Engineer: The site on this putative XRE family transcriptional regulator from Lactococcus mixes aromatic rings and prolines with exposed backbone and an acidic side chain. How does a helical minibinder cover the greasy parts while satisfying the polar ones?

The target sequence is: MTNETLPLKKHRLLHDLTQKQVAEKIGVSKEAVSNWERGLTFPTPPNIDKLCELYDTNYTLINFYPNIPFNGISKHLTT

The 88-residue starting binder is: HHKLTAAEFAEILNLIGQKIPALPGAKKLMRLLMKVHAQVYVYHMKDPSAKNRRKAYKTAKKLLKAVKKNTDDPELINWVKMIVDSLN

Predicted complex (target, then binder):
């Protein structure tokens, strides 16, 4: 069973939040949020935890690669 | 030589992450998984240097050791081994 994921931007938009609002709630700069959403940087584990709490989601439901489709990789990659 | 693409790494890391919550010590294991993911991301997407590959490899080995201490699930162990082997 594939686990459907959403990019960070879509998690944010589902909560009707701006990047600035997320930055304020997490305690980072707006630029940090923008960079994560664009795939330019990867958030630290503590910031991933805060994002998961804010978005009411978990780590495995976040797609950190907004420009790379990877759902549906065949099962032979697991052998 | 087991070379994995960035997409293949992401899928395998996701499969690992789906099994970890059911294990003893899941919180610590998940934080190790997140660290592996961050370091693999840097290697694949930012700077594919030997230094960054080795850093990711060391953390992936730590994850493998921790997973083996908490489960005998052969599928999960194999998925973590695939990550480790592709970074070696």
């Amino acid at each position: 069973m594939t686990n459907e994921t959403l990019p960070l931007k879509k998690h944010r938009l589902l909560h009707d939040l701006t990047q600035k609002q997320v930055a304020e709630k997490i305690g980072v700069s707006k630029e940090a949020v923008s960079n994560w959403e664009r795939g330019l940087t990867f958030p630290t584990p503590p910031n991933i935890d805060k994002l998961c709490e804010l978005y009411d989601t978990n780590y495995t439901l976040i797609n950190f690669y907004p420009n790379i489709p990877f759902n549906g990789i065949s099962k032979h990659l697991t052998t | 030589h087991h070379k994995l693409t960035a997409a293949e790494f992401a899928e395998i890391l996701n499969l690992i992450g789906q099994k970890i919550p059911a294990l003893p010590g899941a919180k610590k294991l998940m934080r190790l998984l997140m660290k592996v993911h961050a370091q693999v991301y840097v290697y694949h997407m930012k700077d594919p240097s030997a230094k960054n590959r080795r850093k990711a490899y060391k953390t992936a080995k730590k994850l493998l050791k921790a997973v083996k201490k908490n489960t005998d699930d052969p599928e999960l162990i194999n998925w973590v081994k695939m990550i480790v082997d592709s970074l070696n």

Analyst: It lays its second helix across the target's F42, P45, Y59 and Y65, with its first helix alongside. All structures and binding effects here are computed, not measured, and may be mistaken.

Engineer: The binder's M45, in helix 2, rests on the target's Y65. Could M45G weaken the interaction?

Analyst: Yes, it likely does, and the starting design remains the running best. The mutant has no reliable pose. Glycine leaves nothing to cover the ring and may also loosen the helix.

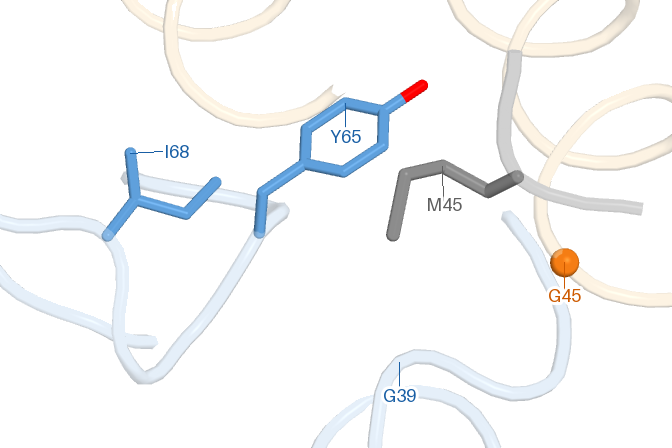
M45G near the target's G39, Y65 and I68, with the old side chain gray, the new one orange and target residues blue. Dashes in these pictures mark polar contacts in a single prediction; the discussion ignores those that don't recur across predictions.

Engineer: The binder's M34, in the same helix, sits against the target's P45, I48 and Y59. Does M34F reduce binding?

Analyst: Yes, predicted binding falls, and no convincing complex emerges. A flexible methionine can probably bend between those residues where a rigid ring cannot.

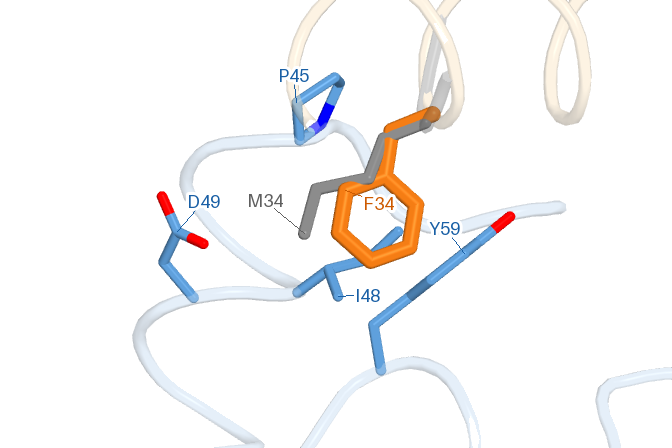
M34F laid onto the earlier pose, beside the target's P45, I48 and Y59.

Engineer: In helix 2, H37 touches the target's F42, Y59, F64 and Y65, hydrogen bonding to both tyrosines. The binder's Y41 bonds to the target's G39 backbone and lies against T41, F42 and Y65. With H37L and Y41F, does the mutant hold on as well?

Analyst: No, it is predicted to hold less well, with no settled pose. Both swaps remove hydrogen-bonding groups, a plausible cause, but their effects cannot be separated.

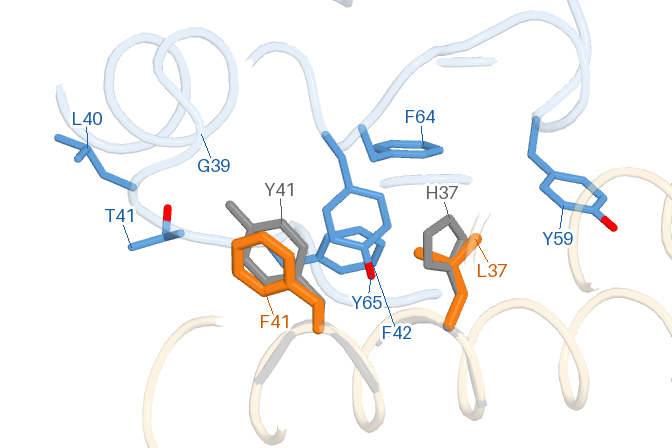
H37L and Y41F among the target's G39, F42, Y59, F64 and Y65.

Engineer: In helix 1, A7 grazes the target's I68, P69 and I73, while A10 nestles against Y65 and F70. Rate A7Q with A10E.

Analyst: Harmful, most likely, and the placement becomes uncertain. Glutamate may be too large and polar for the aromatic surroundings of position 10, though the glutamine could also contribute.

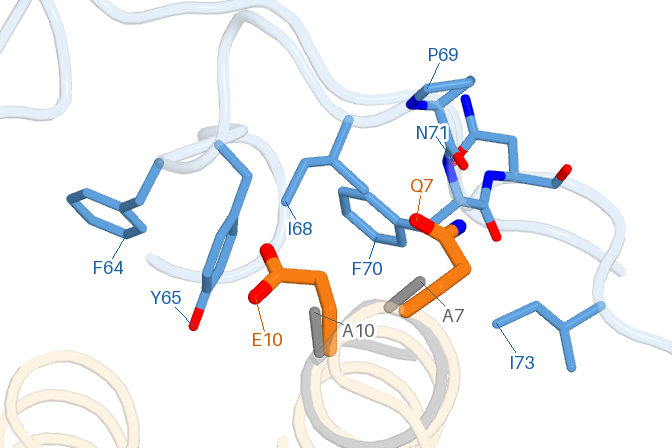
A7Q and A10E laid onto the earlier pose, near the target's Y65, I68, F70 and I73.

Engineer: The binder's A38, in helix 2, touches just the target's F42. What is the expected outcome of A38M?

Analyst: Probably much improved binding, so this becomes the running best. Methionine keeps F42 and reaches T44 and P45, apparently covering surface that alanine leaves bare. Elsewhere, the binder's E11 gains the target's S74, and its M45 slips off Y65.

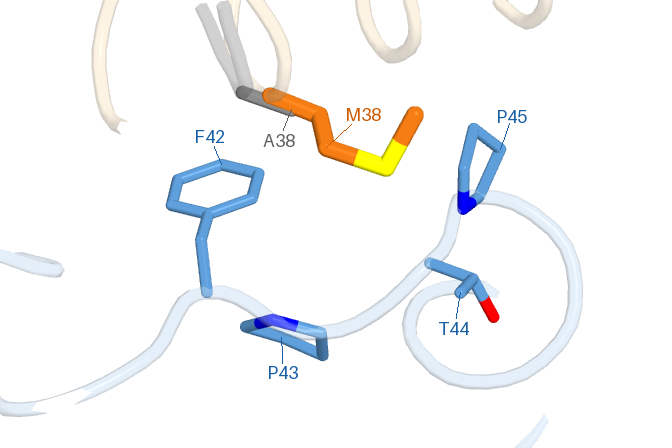
A38M beside the target's F42, T44 and P45.

Engineer: The binder's Q18, in helix 1, leans on the target's N3. How does Q18E alter the interaction?

Analyst: The predicted interaction is diminished, so the swap is dropped. Glutamate touches T60 instead of N3, and the binder's E11 loses the target's L77. A charge may suit this spot less than a neutral amide.

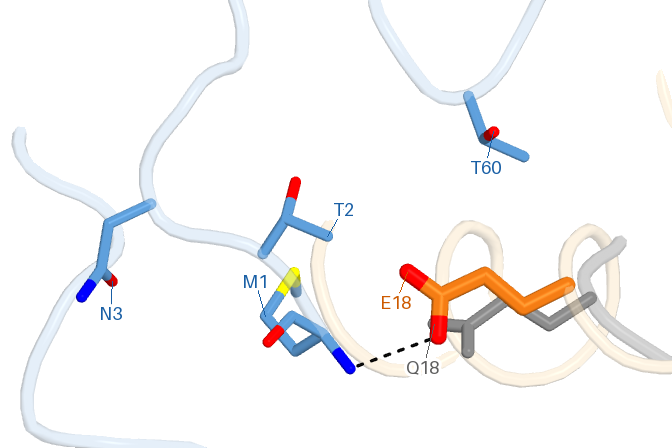
Q18E near the target's N3 and T60.

Engineer: A6, in helix 1, has no lasting contact with the target. Could A6E weaken the interaction?

Analyst: Yes, it likely weakens it greatly, leaving no dependable pose. The contacts don't explain why.

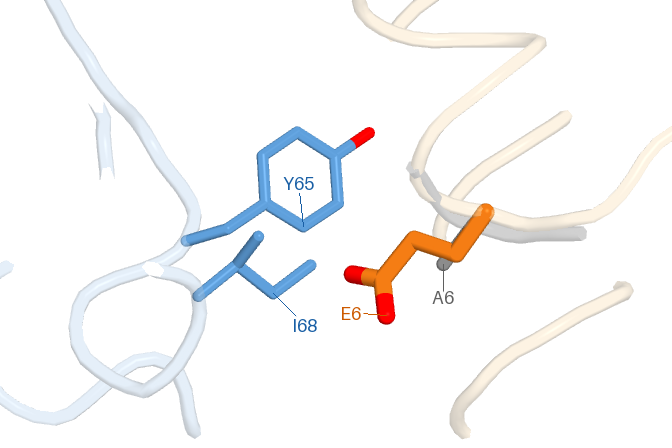
A6E laid onto the earlier pose, near the target's Y65 and I68.

Engineer: E11 in helix 1 touches the target's I73, S74 and L77 and bonds to the S74 backbone. K46 in helix 2 bonds to the target's L40 backbone. Do E11H and K46L together reduce binding?

Analyst: No, they increase predicted binding, and both join the running best. H11 keeps S74 and L77, while L46 only brushes G39, L40 and T41. The binder's M45 regains Y65, and its Y41 loses T41. Both backbone bonds go, so shedding charges beside nonpolar surface may compensate, but neither swap can take the credit alone.

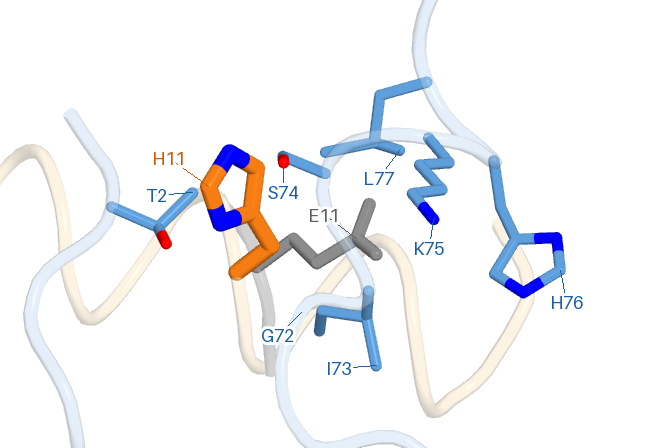
E11H beside the target's I73, S74 and L77.

Engineer: The binder's Q18 now touches the target's N3 and T60. Does the Q18L mutant hold on as well as before?

Analyst: Yes, about as well in the prediction, so Q18 stays. Leucine keeps both neighbours and adds M1, which suggests that the amide itself is dispensable.

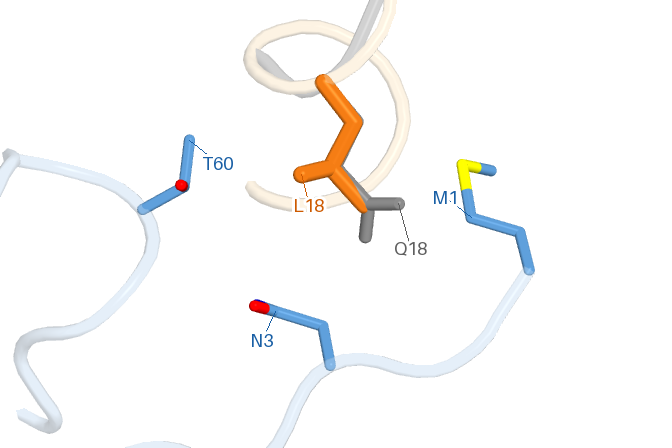
Q18L near the target's M1, N3 and T60, with the old binder laid onto the new pose.

Engineer: A10 still sits on the target's Y65 and F70, and R31 in helix 2 forms a salt bridge with its D49. Rate A10V with R31K.

Analyst: Very harmful, most likely, with no credible pose. Lysine keeps the positive charge, so I suspect branched valine crowds the rings, although the pair leaves that unproven.

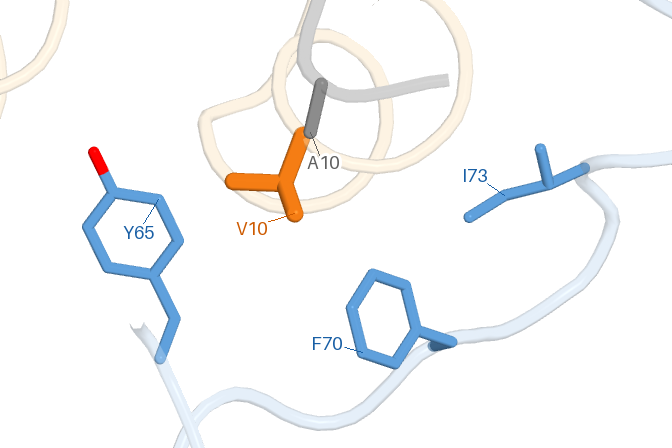
A10V beside the target's Y65, F70 and I73.

Engineer: The binder's A7 now just skims the target's I73. What do you expect from A7L?

Analyst: Probably improved binding, and L7 enters the running best. Leucine only skims F70, so the contacts explain little. Extra nonpolar surface near that loop might help.

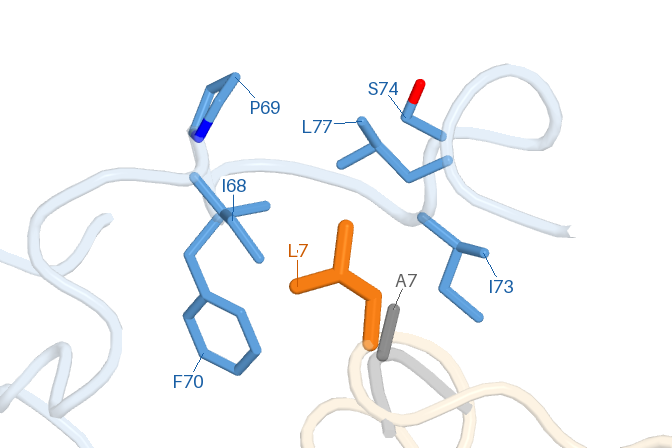
A7L near the target's I68, F70 and I73.

Engineer: Back at Q18, against the target's N3 and T60, how does Q18F alter the interaction?

Analyst: The interaction is predicted to diminish. Phenylalanine keeps T60 but loses N3. Glutamate also loses N3, whereas leucine keeps it, so a neutral, medium-sized side chain touching both may fit best.

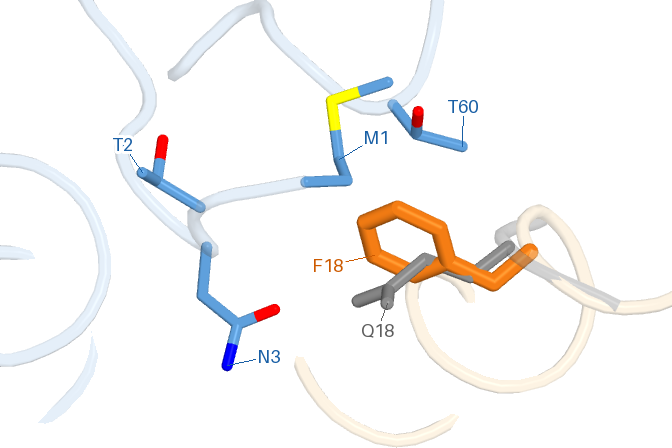
Q18F near the target's N3 and T60.

Engineer: E8, in helix 1, makes no consistent target contact. Could E8W weaken the interaction?

Analyst: Yes, likely by a lot, and the mutant finds no clear pose. No lost contact accounts for that; a bulky ring might disturb how the helix sits.

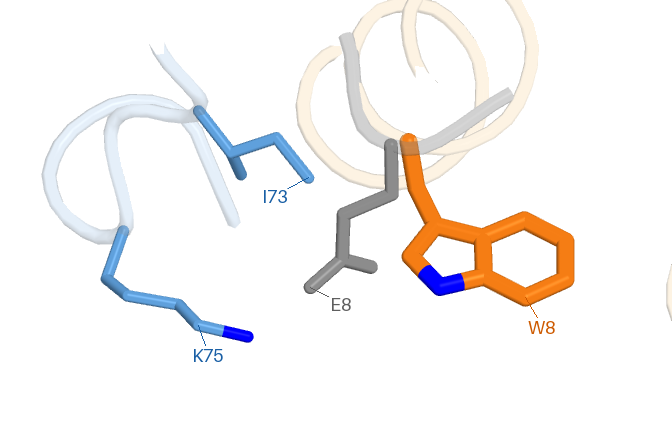
E8W laid onto the earlier pose, near the target's I73 and K75.

Engineer: The binder's H37 lies against the target's F42, Y59 and F64 and bonds to Y59 and Y65. Does H37V alone reduce binding?

Analyst: Yes, predicted binding drops sharply, with no trustworthy pose. Valine is shorter and cannot bond to either tyrosine, so it probably fails on both shape and chemistry.

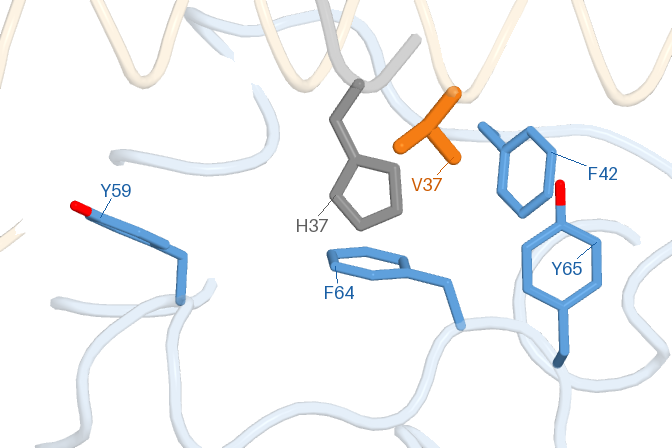
H37V among the target's F42, Y59, F64 and Y65.

Engineer: The binder's L7 grazes the target's F70, and its L46 now rests on L40. Does a mutant with L7Y and L46F hold on as well?

Analyst: No, it is expected to hold less well. Y7 settles on I68, while F46 hardly reaches L40. The binder's N14 gains F70, but its R31 packs less against D49. The rings may shift the fit, and either could be responsible.

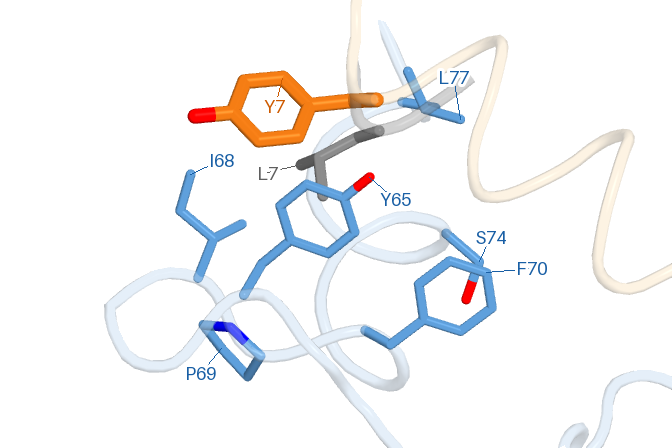
L7Y near the target's I68, P69 and F70.

Engineer: The binder's R31 lies along the target's P45 and P46 and pairs with D49. Rate R31N.

Analyst: Neutral, most likely, so R31 stays. Asparagine gives up the salt bridge and only grazes P45. Water may compete for that charge pair, leaving it worth little. This also points toward valine in the A10V and R31K mutant, without isolating it.

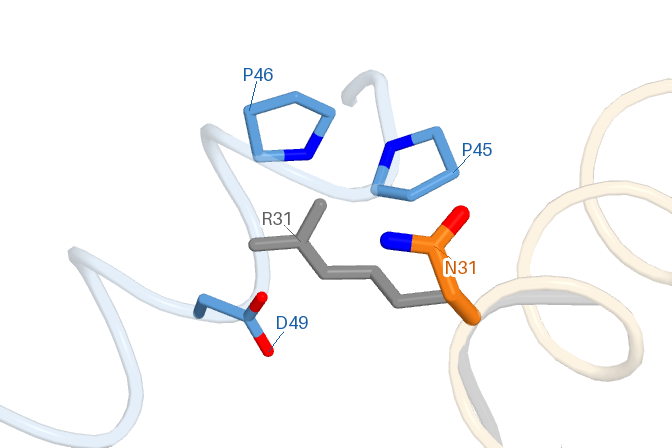
R31N near the target's P45, P46 and D49.

Engineer: In helix 1, L7 brushes the target's F70 and G17 brushes its T60. What is the expected outcome of L7F with G17N?

Analyst: Probably much diminished binding, with no well-defined pose. A ring at 7 could be too bulky, or asparagine could crowd T60; the pair doesn't tell us which.

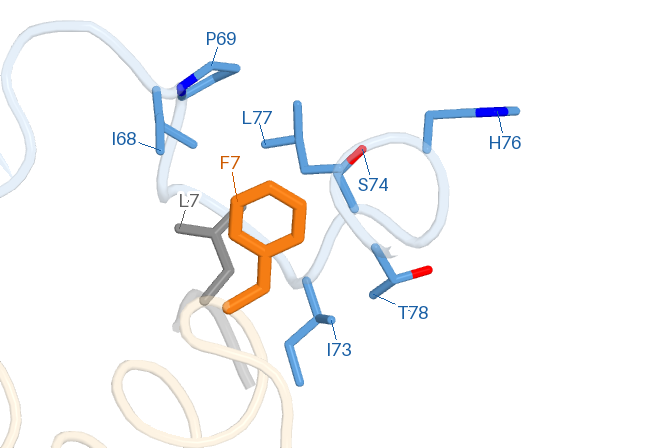
L7F laid onto the earlier pose, near the target's I68, P69 and I73.

Engineer: Again take H37, which packs among the target's aromatic rings and bonds to Y59 and Y65. How does H37N alter the interaction?

Analyst: The predicted interaction is greatly diminished. Asparagine keeps F42 and the bond to Y59, but loses F64 and the bond to Y65. The binder's L7 gains I73, while its Q18 loses T60 and its R31 loses P46. Polarity alone seems insufficient: histidine's ring probably both fills the space and spans the tyrosines.

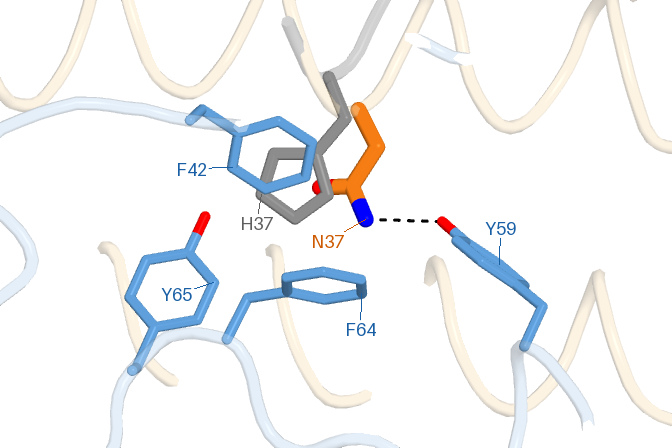
H37N among the target's F42, Y59, F64 and Y65.

Engineer: Which design is best overall?

Analyst: The one carrying A7L, E11H, A38M and K46L. It has a confidently modelled interface and is predicted to bind far better than the start.

Its sequence is: HHKLTALEFAHILNLIGQKIPALPGAKKLMRLLMKVHMQVYVYHMLDPSAKNRRKAYKTAKKLLKAVKKNTDDPELINWVKMIVDSLN

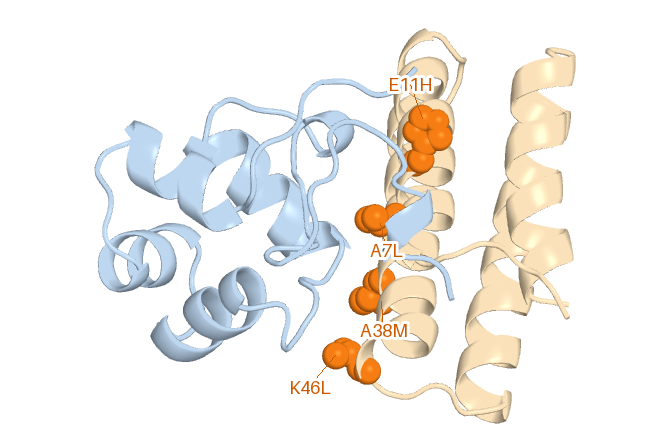
The final complex, target pale blue and binder pale orange, with side chains that differ from the start as orange spheres.

Engineer: So what does this target want from a binder?

Analyst: The predictions favor helix 2 as the core. They favor histidine at binder position 37, bridging the target's Y59 and Y65, and methionines at 34, 38 and 45, covering its P45, I48, F42 and Y65. The binder's M30 and L33 also cover Y59, and its Y41 and N14 bond to the backbone of G39 and T60, though none of these is changed on its own.

Around that core, they favor leucine at 7, a neutral, medium-sized residue at 18 and, tentatively, alanine at 10. H11 and L46 are supported only as a pair, and H11 ends up beside the target's M1 and T2, so its partners are uncertain. The salt bridge from 31 looks optional.

They argue against replacing H37, against glycine at 45, phenylalanine at 18 or 34, and glutamate at 18. Even positions without steady contacts need care, since glutamate at 6 and tryptophan at 8 both sharply lower predicted binding.